Nanobody design against the edge strand of ribosomal protein eS24

A histidine sits near the end of a helix in this target, flanked by an arginine and a leucine, and together with a neighbouring strand it frames the binding site. The target is small ribosomal subunit protein eS24 from the TACK group of archaea, and the binder is a 123-residue nanobody. All structures here are computed, and every outcome rests on a predicted assessment of the interface rather than a measured affinity.

Target sequence: MELELVSRRENSLLKRDELVFRVRFRGGTPSRRELREMIARHLGKSPANIFIRRISTEYGKEEALVFVMAYHSRAMALMMEPKHIIRKNEGAEGVAS

Starting nanobody: QVQLVESGGGLAQAGGSLRLSCAASGRTSNIFSMAWFRQPPGKEREFVAAGYWISGRTYYADSVKGRFTISRDNAKNTVYLQMNSLKPEDTAVYYCAATSLIGSFTPEKFSYWGQGTQVTVSS

The two are predicted to dock like this:
Amino acid sequence: MELELVSRRENSLLKRDELVFRVRFRGGTPSRRELREMIARHLGKSPANIFIRRISTEYGKEEALVFVMAYHSRAMALMMEPKHIIRKNEGAEGVAS
Amino acid sequence: QVQLVESGGGLAQAGGSLRLSCAASGRTSNIFSMAWFRQPPGKEREFVAAGYWISGRTYYADSVKGRFTISRDNAKNTVYLQMNSLKPEDTAVYYCAATSLIGSFTPEKFSYWGQGTQVTVSS
């Protein structure tokens, strides 16, 4: 699985980075949890501060665009990130939001 | 398109110090990491140091760890290589490189390269 940064925008008002990654993979699309943890590791942040908004795949291709909000802190993320996105990203490790 | 320009090379005595700079210009929003490579006389290009643009995490080749420090300024368009305790074996052409790919620090993973700056360390 290969990861490439497509774009980055710093949002200082919301204390987050707005990132787009391209992921290339063999087999099935990587899970949201796998992507969240891998991206967090490369950004030097806790997975708790990383929220995947969308995973966009194209039929027949082994690649996806991954739209990510990387917050400076957990508190800011809980304040600013839509509840349904928090629920999609907070699996067995977290509690229901 | 990204353009990289190195500076700061030159002649140093063993035990001395030099500071290399690499200025990036153009579309830098997709740069994930920048790195320094070097090519000693008669040898292939080898990894020296790298930094992730966003996180600031740094990585070093074993041969320079503890002696060289990669850093960047607050504008985030320039990276530096502070080279302390220089040795004659550090003599090489030093290249700045940049990539949007996340992964290993091999030359093939880097899309953008500077022209290189000569560092010569005499005994």
């Amino acid at each position: 699985m290969e990861l490439e940064l497509v774009s980055r925008r710093e949002n200082s008002l919301l204390k987050r980075d707005e990132l787009v990654f391209r992921v290339r993979f063999r087999g099935g699309t990587p899970s949201r949890r796998e992507l969240r943890e891998m991206i967090a590791r490369h950004l030097g942040k806790s997975p708790a501060n990383i929220f995947i908004r969308r995973i966009s795949t194209e039929y027949g291709k082994e690649e996806a665009l991954v739209f990510v909000m990387a917050y400076h802190s957990r508190a800011m993320a809980l304040m600013m990130e839509p509840k349904h996105i928090i629920r999609k990203n907070e699996g067995a490790e977290g509690v229901a939001s | 398109q990204v353009q990289l320009v190195e500076s700061g090379g030159g002649l140093a005595q063993a035990g001395g110090s030099l500071r290399l700079s690499c200025a990036a210009s153009g579309r830098t929003s997709n740069i994930f990491s920048m790195a320094w490579f070097r090519q000693p006389p008669g040898k292939e290009r080898e990894f020296v140091a790298a930094g992730y643009w966003i996180s600031g995490r740094t990585y070093y080749a074993d041969s320079v760890k503890g002696r060289f420090t990669i850093s960047r300024d607050n504008a985030k368009n320039t990276v530096y290589l502070q080279m302390n305790s220089l040795k004659p074996e550090d003599t090489a052409v030093y290249y700045c490189a940049a990539t949007s790919l996340i992964g290993s620090f091999t030359p093939e993973k880097f899309s953008y390269w500077g022209q290189g700056t000569q560092v010569t360390v005499s005994s």

Numbering runs sequentially along each chain and follows no antibody scheme. The nanobody's CDR1 and CDR3 pair with the target's strand from Glu2 to Arg8, while CDR2 meets the helix end at Arg41, His42 and Leu43. Each candidate is a mutation of the reference, the best design so far, which is initially the starting nanobody.

The first candidate has leucine in place of Ile102, a CDR3 residue that forms a backbone hydrogen bond with the target's Leu3 and rests against Leu3, Phe21 and His42. Predicted binding holds steady versus the reference. Leucine keeps all these contacts, so this largely hydrophobic patch seems indifferent to where the side chain branches. Isoleucine stays.

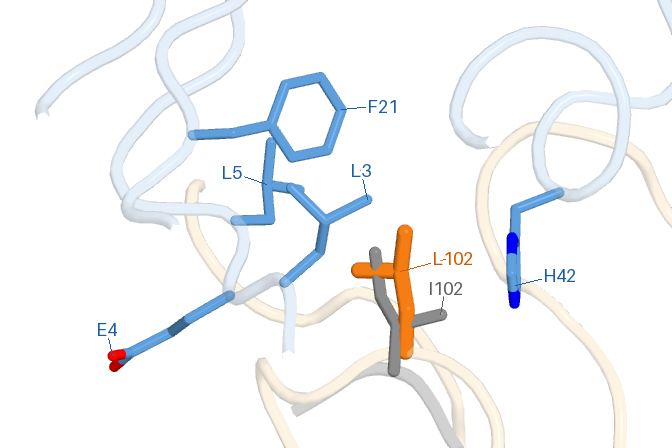
Leucine in place of Ile102 near the target's Leu3, Phe21 and His42, with the old side chain gray, the new one orange and target residues blue. Here and below, any dashes link polar atoms that lie close in one sampled model; the text follows the consensus of the predictions, so the two can differ.

Next comes aspartate in place of Ser100 in CDR3. The serine touches and hydrogen-bonds to the target's Glu4, and its backbone pairs with Leu5. Following this mutation, the target is predicted to be bound far worse than by the reference, and no reliable complex emerges. A carboxylate cannot donate a hydrogen bond as the hydroxyl does, and would probably repel Glu4.

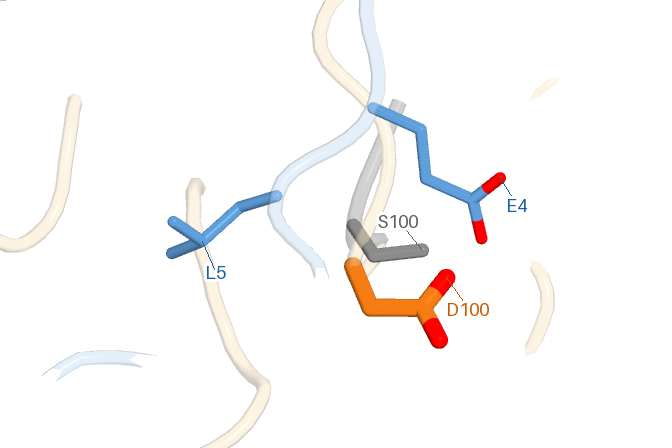
Aspartate in place of Ser100, laid onto the earlier design's pose beside the target's Glu4 and Leu5.

Another candidate puts tryptophan in place of Ser29, a CDR1 residue whose backbone bonds to that of the target's Arg8. In terms of predicted binding, this is a step backward from the reference. Its placement on the target is uncertain, but the large indole may be hard to fit where the backbones come so close.

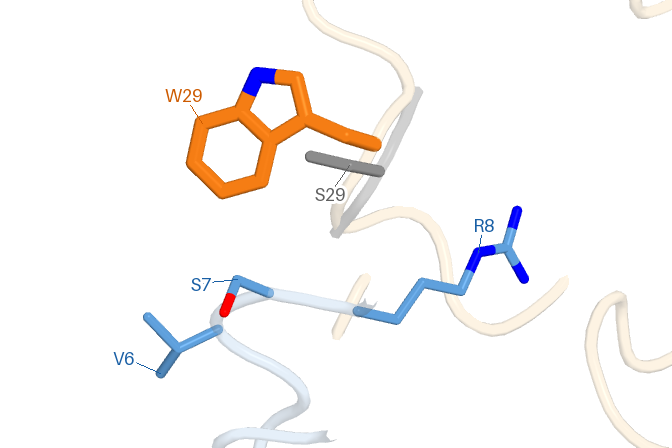
Tryptophan in place of Ser29, with the target's Val6, Ser7 and Arg8.

Valine in place of Ser100 returns to the hydroxyl that bonds to the target's Glu4. Relative to the reference, it greatly weakens the computed association, and the model settles on no convincing arrangement. Valine is uncharged, so repulsion cannot be the whole story here. Losing the hydroxyl and adding bulk are features it shares with aspartate, and either could be responsible.

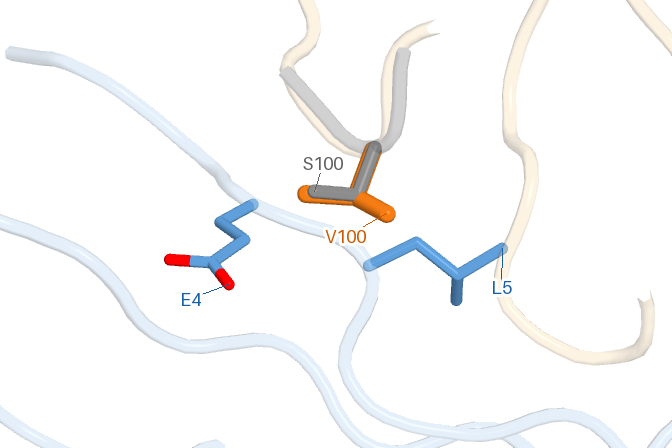
Valine in place of Ser100, with the target's Glu4 and Leu5.

In CDR2, glycine in place of Ser55 removes a side chain that lies against the target's Leu43. Against the reference, it likely ties on predicted binding. Glycine only grazes Leu43, while the nanobody's Phe32 gains contact with that residue and its Ile54 reaches the target's Leu19. A salt bridge from the nanobody's Lys109 to the target's Glu2 disappears. These shifts may offset one another, or each may matter little. Serine is retained.

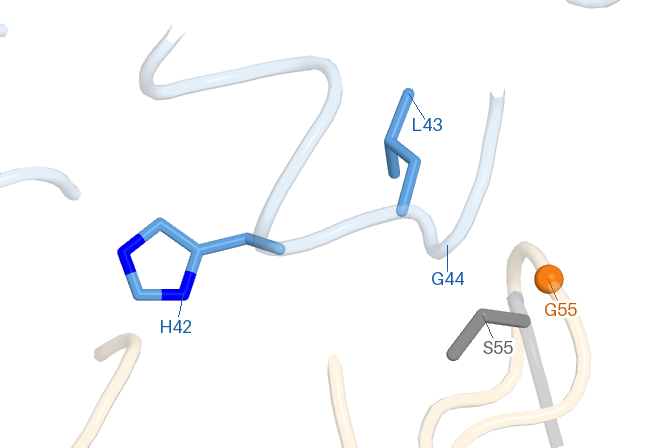
Glycine in place of Ser55, with the target's His42, Leu43 and Gly44.

The next mutation is leucine in place of Asn30, which in CDR1 leans on the target's Val6. Here predicted binding deteriorates versus the reference, with no trustworthy model of the complex. Leucine might seem a natural partner for valine, and the contacts do not explain the loss. Asparagine may help to hold the loop's shape.

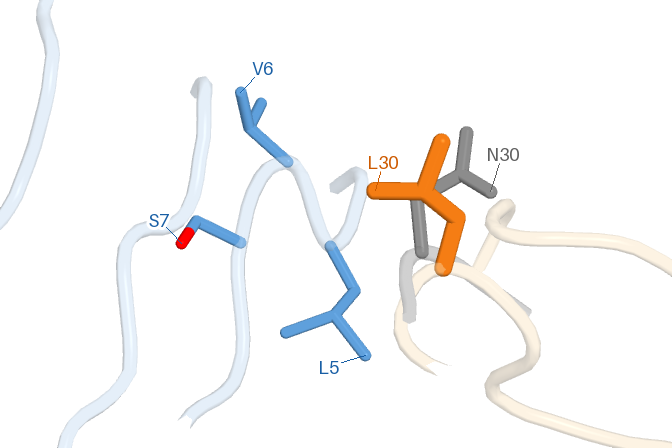
Leucine in place of Asn30, with the target's Leu5, Val6 and Ser7.

Methionine in place of Ser55 brings a long, nonpolar side chain to the position that touches the target's Leu43. After this mutation, the target is expected to be bound worse than by the reference, and the docking is unresolved. Since serine and glycine both fit, the simplest inference is that the helix end leaves little room.

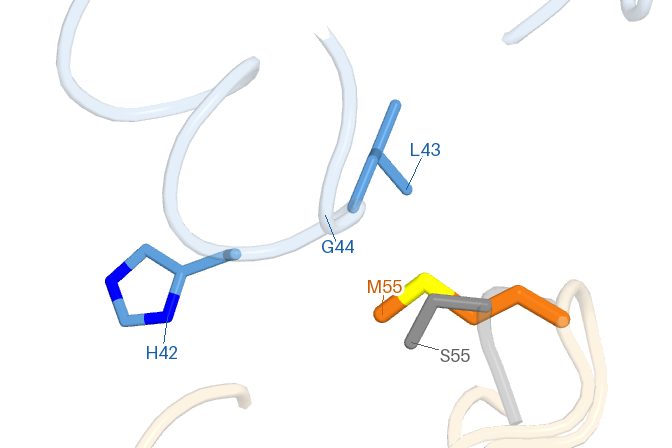
Methionine in place of Ser55, with the target's His42, Leu43 and Gly44.

Aspartate in place of Ser29 revisits the backbone link to the target's Arg8. For predicted binding, it is an improvement over the reference. The link survives, and aspartate adds contact with the target's Ser7. A compact polar group plausibly suits this stretch of strand better than tryptophan does. Although Arg8 is close, no salt bridge is seen. This candidate becomes the reference.

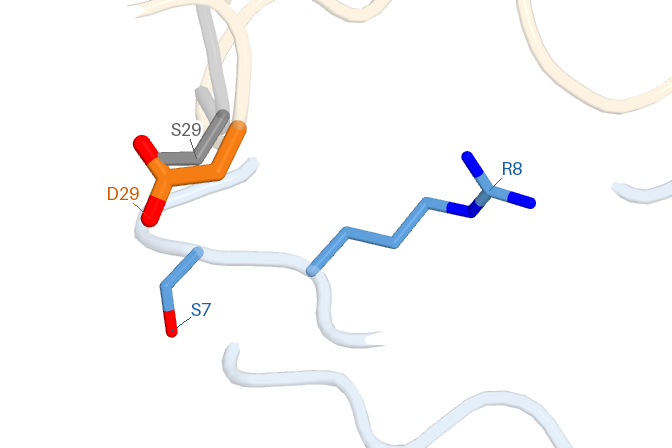
Aspartate in place of Ser29, with the target's Ser7 and Arg8.

With Asp29 carried forward, histidine in place of Ser100 again replaces the hydrogen-bond partner of the target's Glu4. Compared with the reference, the predicted association is much weaker. Histidine touches Glu4 and keeps the backbone pairing with Leu5, but the hydrogen bond to Glu4 is gone. Acidic, nonpolar and aromatic replacements all fare badly, which suggests that serine's small size and well-placed hydroxyl are what count.

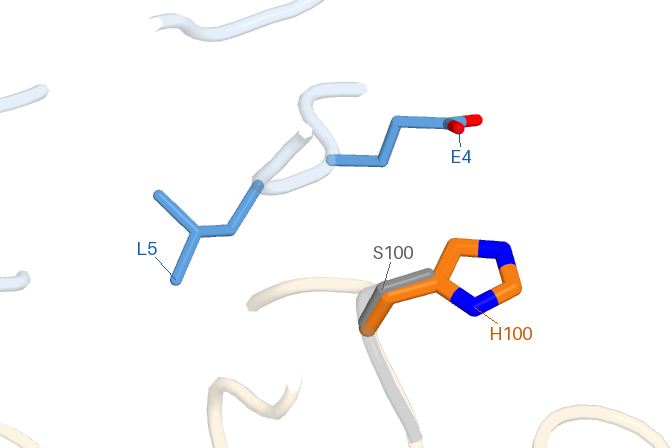
Histidine in place of Ser100, with the target's Glu4 and Leu5.

Tryptophan in place of Phe32 enlarges a CDR1 ring that sits against the target's Leu5 and His42. Set against the reference, it likely wins on predicted binding. The indole keeps those contacts and extends to Phe21 and Leu43, while the nanobody's Ile102 also meets the target's Glu4. The broader ring probably covers more of the hydrophobic surface between strand and helix. Trp32 joins Asp29 in the reference.

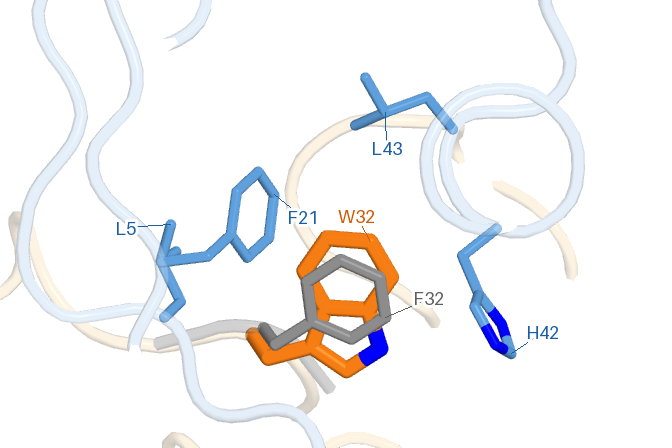
Tryptophan in place of Phe32, with the target's Leu5, Phe21, His42 and Leu43.

Valine in place of Ile102 shortens a side chain that now touches the target's Leu3, Glu4, Phe21 and His42. The computed binding stays level with the reference. Valine gives up Glu4 and Phe21 but retains the backbone bond and the packing with Leu3 and His42, which appear to be enough. The reference keeps isoleucine.

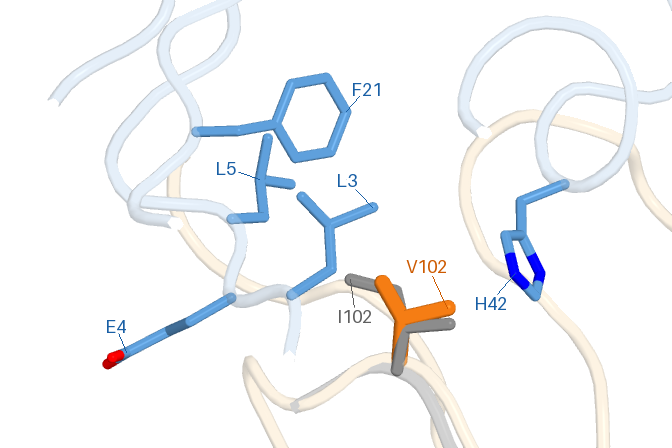
Valine in place of Ile102, with the target's Leu3, Glu4, Phe21 and His42.

Leucine in place of Ile31 alters a CDR1 residue that only brushes the target's Leu5. With it, the target is predicted to be bound about as well as by the reference. Leucine is just as peripheral, which probably explains the tie. The nanobody's Asp29 loses its contact with the target's Ser7 at no evident cost, so that contact alone may not account for aspartate's benefit. The mutation is not kept.

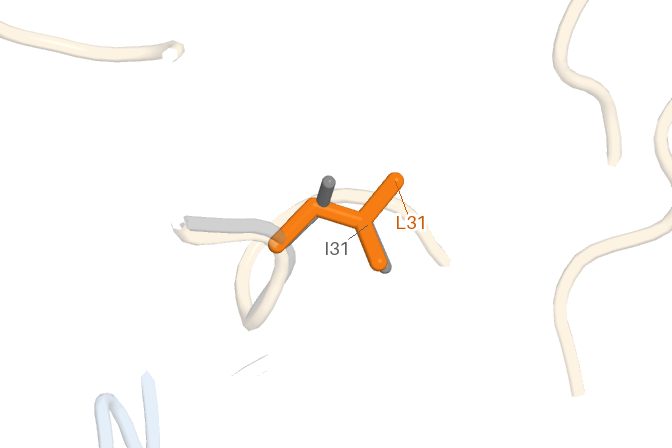
Leucine in place of Ile31, with no target residue close enough to be drawn.

Asparagine in place of Asp29 neutralizes the residue that touches the target's Ser7 and pairs with the Arg8 backbone. In predicted binding, it is neither a gain nor a loss relative to the reference. Both interactions persist, suggesting that the shape and polarity the two residues share matter more than negative charge. Aspartate remains.

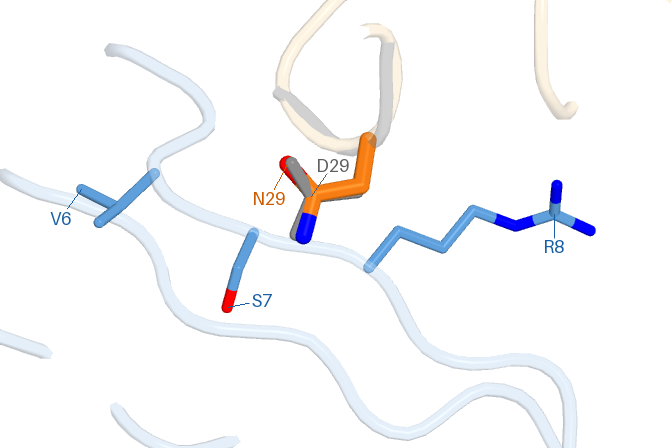
Asparagine in place of Asp29, with the target's Val6, Ser7 and Arg8.

Glycine in place of Ile102 removes the side chain lying against the target's Leu3, Glu4, Phe21 and His42. Relative to the reference, this sharply weakens the modelled association. Only the backbone bond to Leu3 is left at this position, and the nanobody's Trp32 picks up the target's Leu3 while losing Leu43. Given that leucine and valine are tolerated, the likely cause is an unfilled hydrophobic patch, perhaps compounded by a more flexible loop.

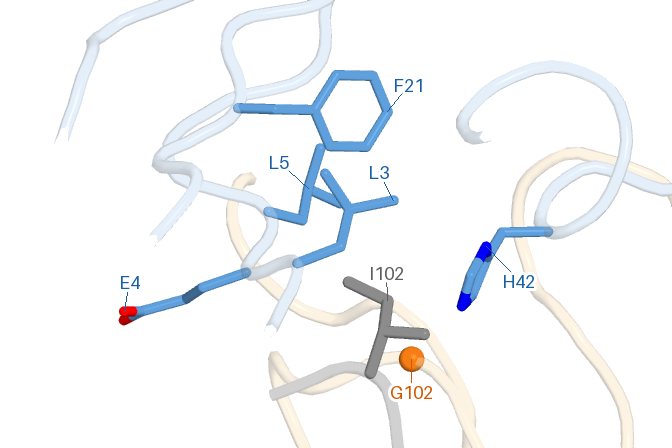
Glycine in place of Ile102, with the target's Leu3, Glu4, Phe21 and His42.

Glutamate in place of Tyr52 changes a CDR2 residue that has only marginal contact with the target's His42. Against the reference, it likely comes out ahead on predicted binding. Glutamate hardly reaches His42 either, but the nanobody's Arg57, already bonded to the target's Arg41 backbone, adds a hydrogen bond to the His42 backbone. The framework's Arg72 also comes near the target's Arg8, a pairing of like charges that would ordinarily be unfavorable. The benefit may be indirect, through the positioning of Arg57, though the contacts leave this open. Glu52 is carried forward.

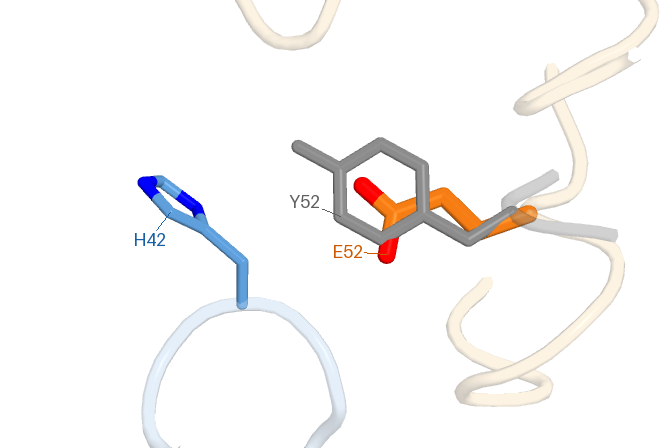
Glutamate in place of Tyr52, with the target's His42.

Valine in place of Ile102 is now tried alongside Glu52, in a reference whose isoleucine contacts the target's Leu3, Phe21 and His42. Predicted binding again holds steady. Valine loses Phe21 but keeps the backbone bond, Leu3 and His42, supporting the view that a modest aliphatic side chain suffices. Isoleucine stays.

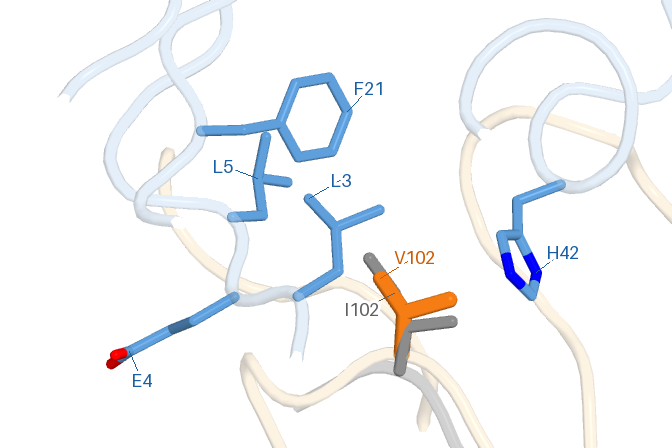
Valine in place of Ile102 in the Glu52 design, with the target's Leu3, Phe21 and His42.

The best design overall combines Asp29, Trp32 and Glu52. It is predicted to bind far better than the starting nanobody, and its interface is modelled with confidence.

Final nanobody: QVQLVESGGGLAQAGGSLRLSCAASGRTDNIWSMAWFRQPPGKEREFVAAGEWISGRTYYADSVKGRFTISRDNAKNTVYLQMNSLKPEDTAVYYCAATSLIGSFTPEKFSYWGQGTQVTVSS

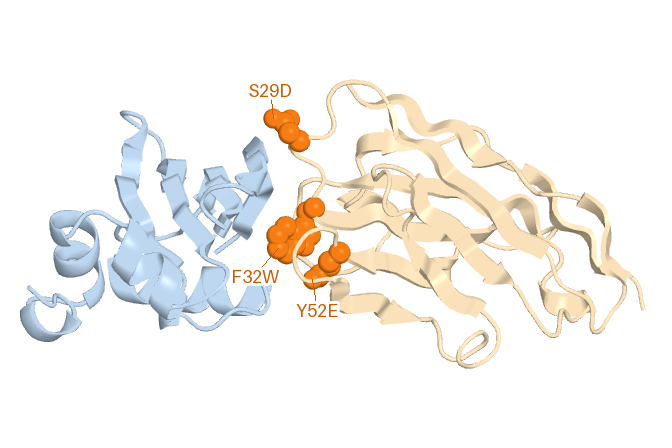
The whole final complex, with the target pale blue, the nanobody pale orange and the side chains that differ from the start as orange spheres.

The predictions favor a binder that pairs its backbone with the target's Leu3, Leu5 and Arg8 and covers the hydrophobic surface between strand and helix. On this nanobody, that cover comes from tryptophan at 32, spanning the target's Leu5, Phe21, His42 and Leu43, and from an aliphatic residue at 102, where isoleucine, leucine and valine perform similarly. Around them, the predictions favor serine at 100 facing the target's Glu4, aspartate or asparagine at 29, asparagine at 30, and serine or glycine at 55. Glutamate is preferred to tyrosine at 52, with the nanobody's Arg57 bonding to the backbone at the helix end. The salt bridge to the target's Glu2 is absent from the best design and appears dispensable. The mutations to avoid most, by these predictions, are aspartate, valine or histidine at 100 and glycine at 102, followed by tryptophan at 29, leucine at 30 and methionine at 55.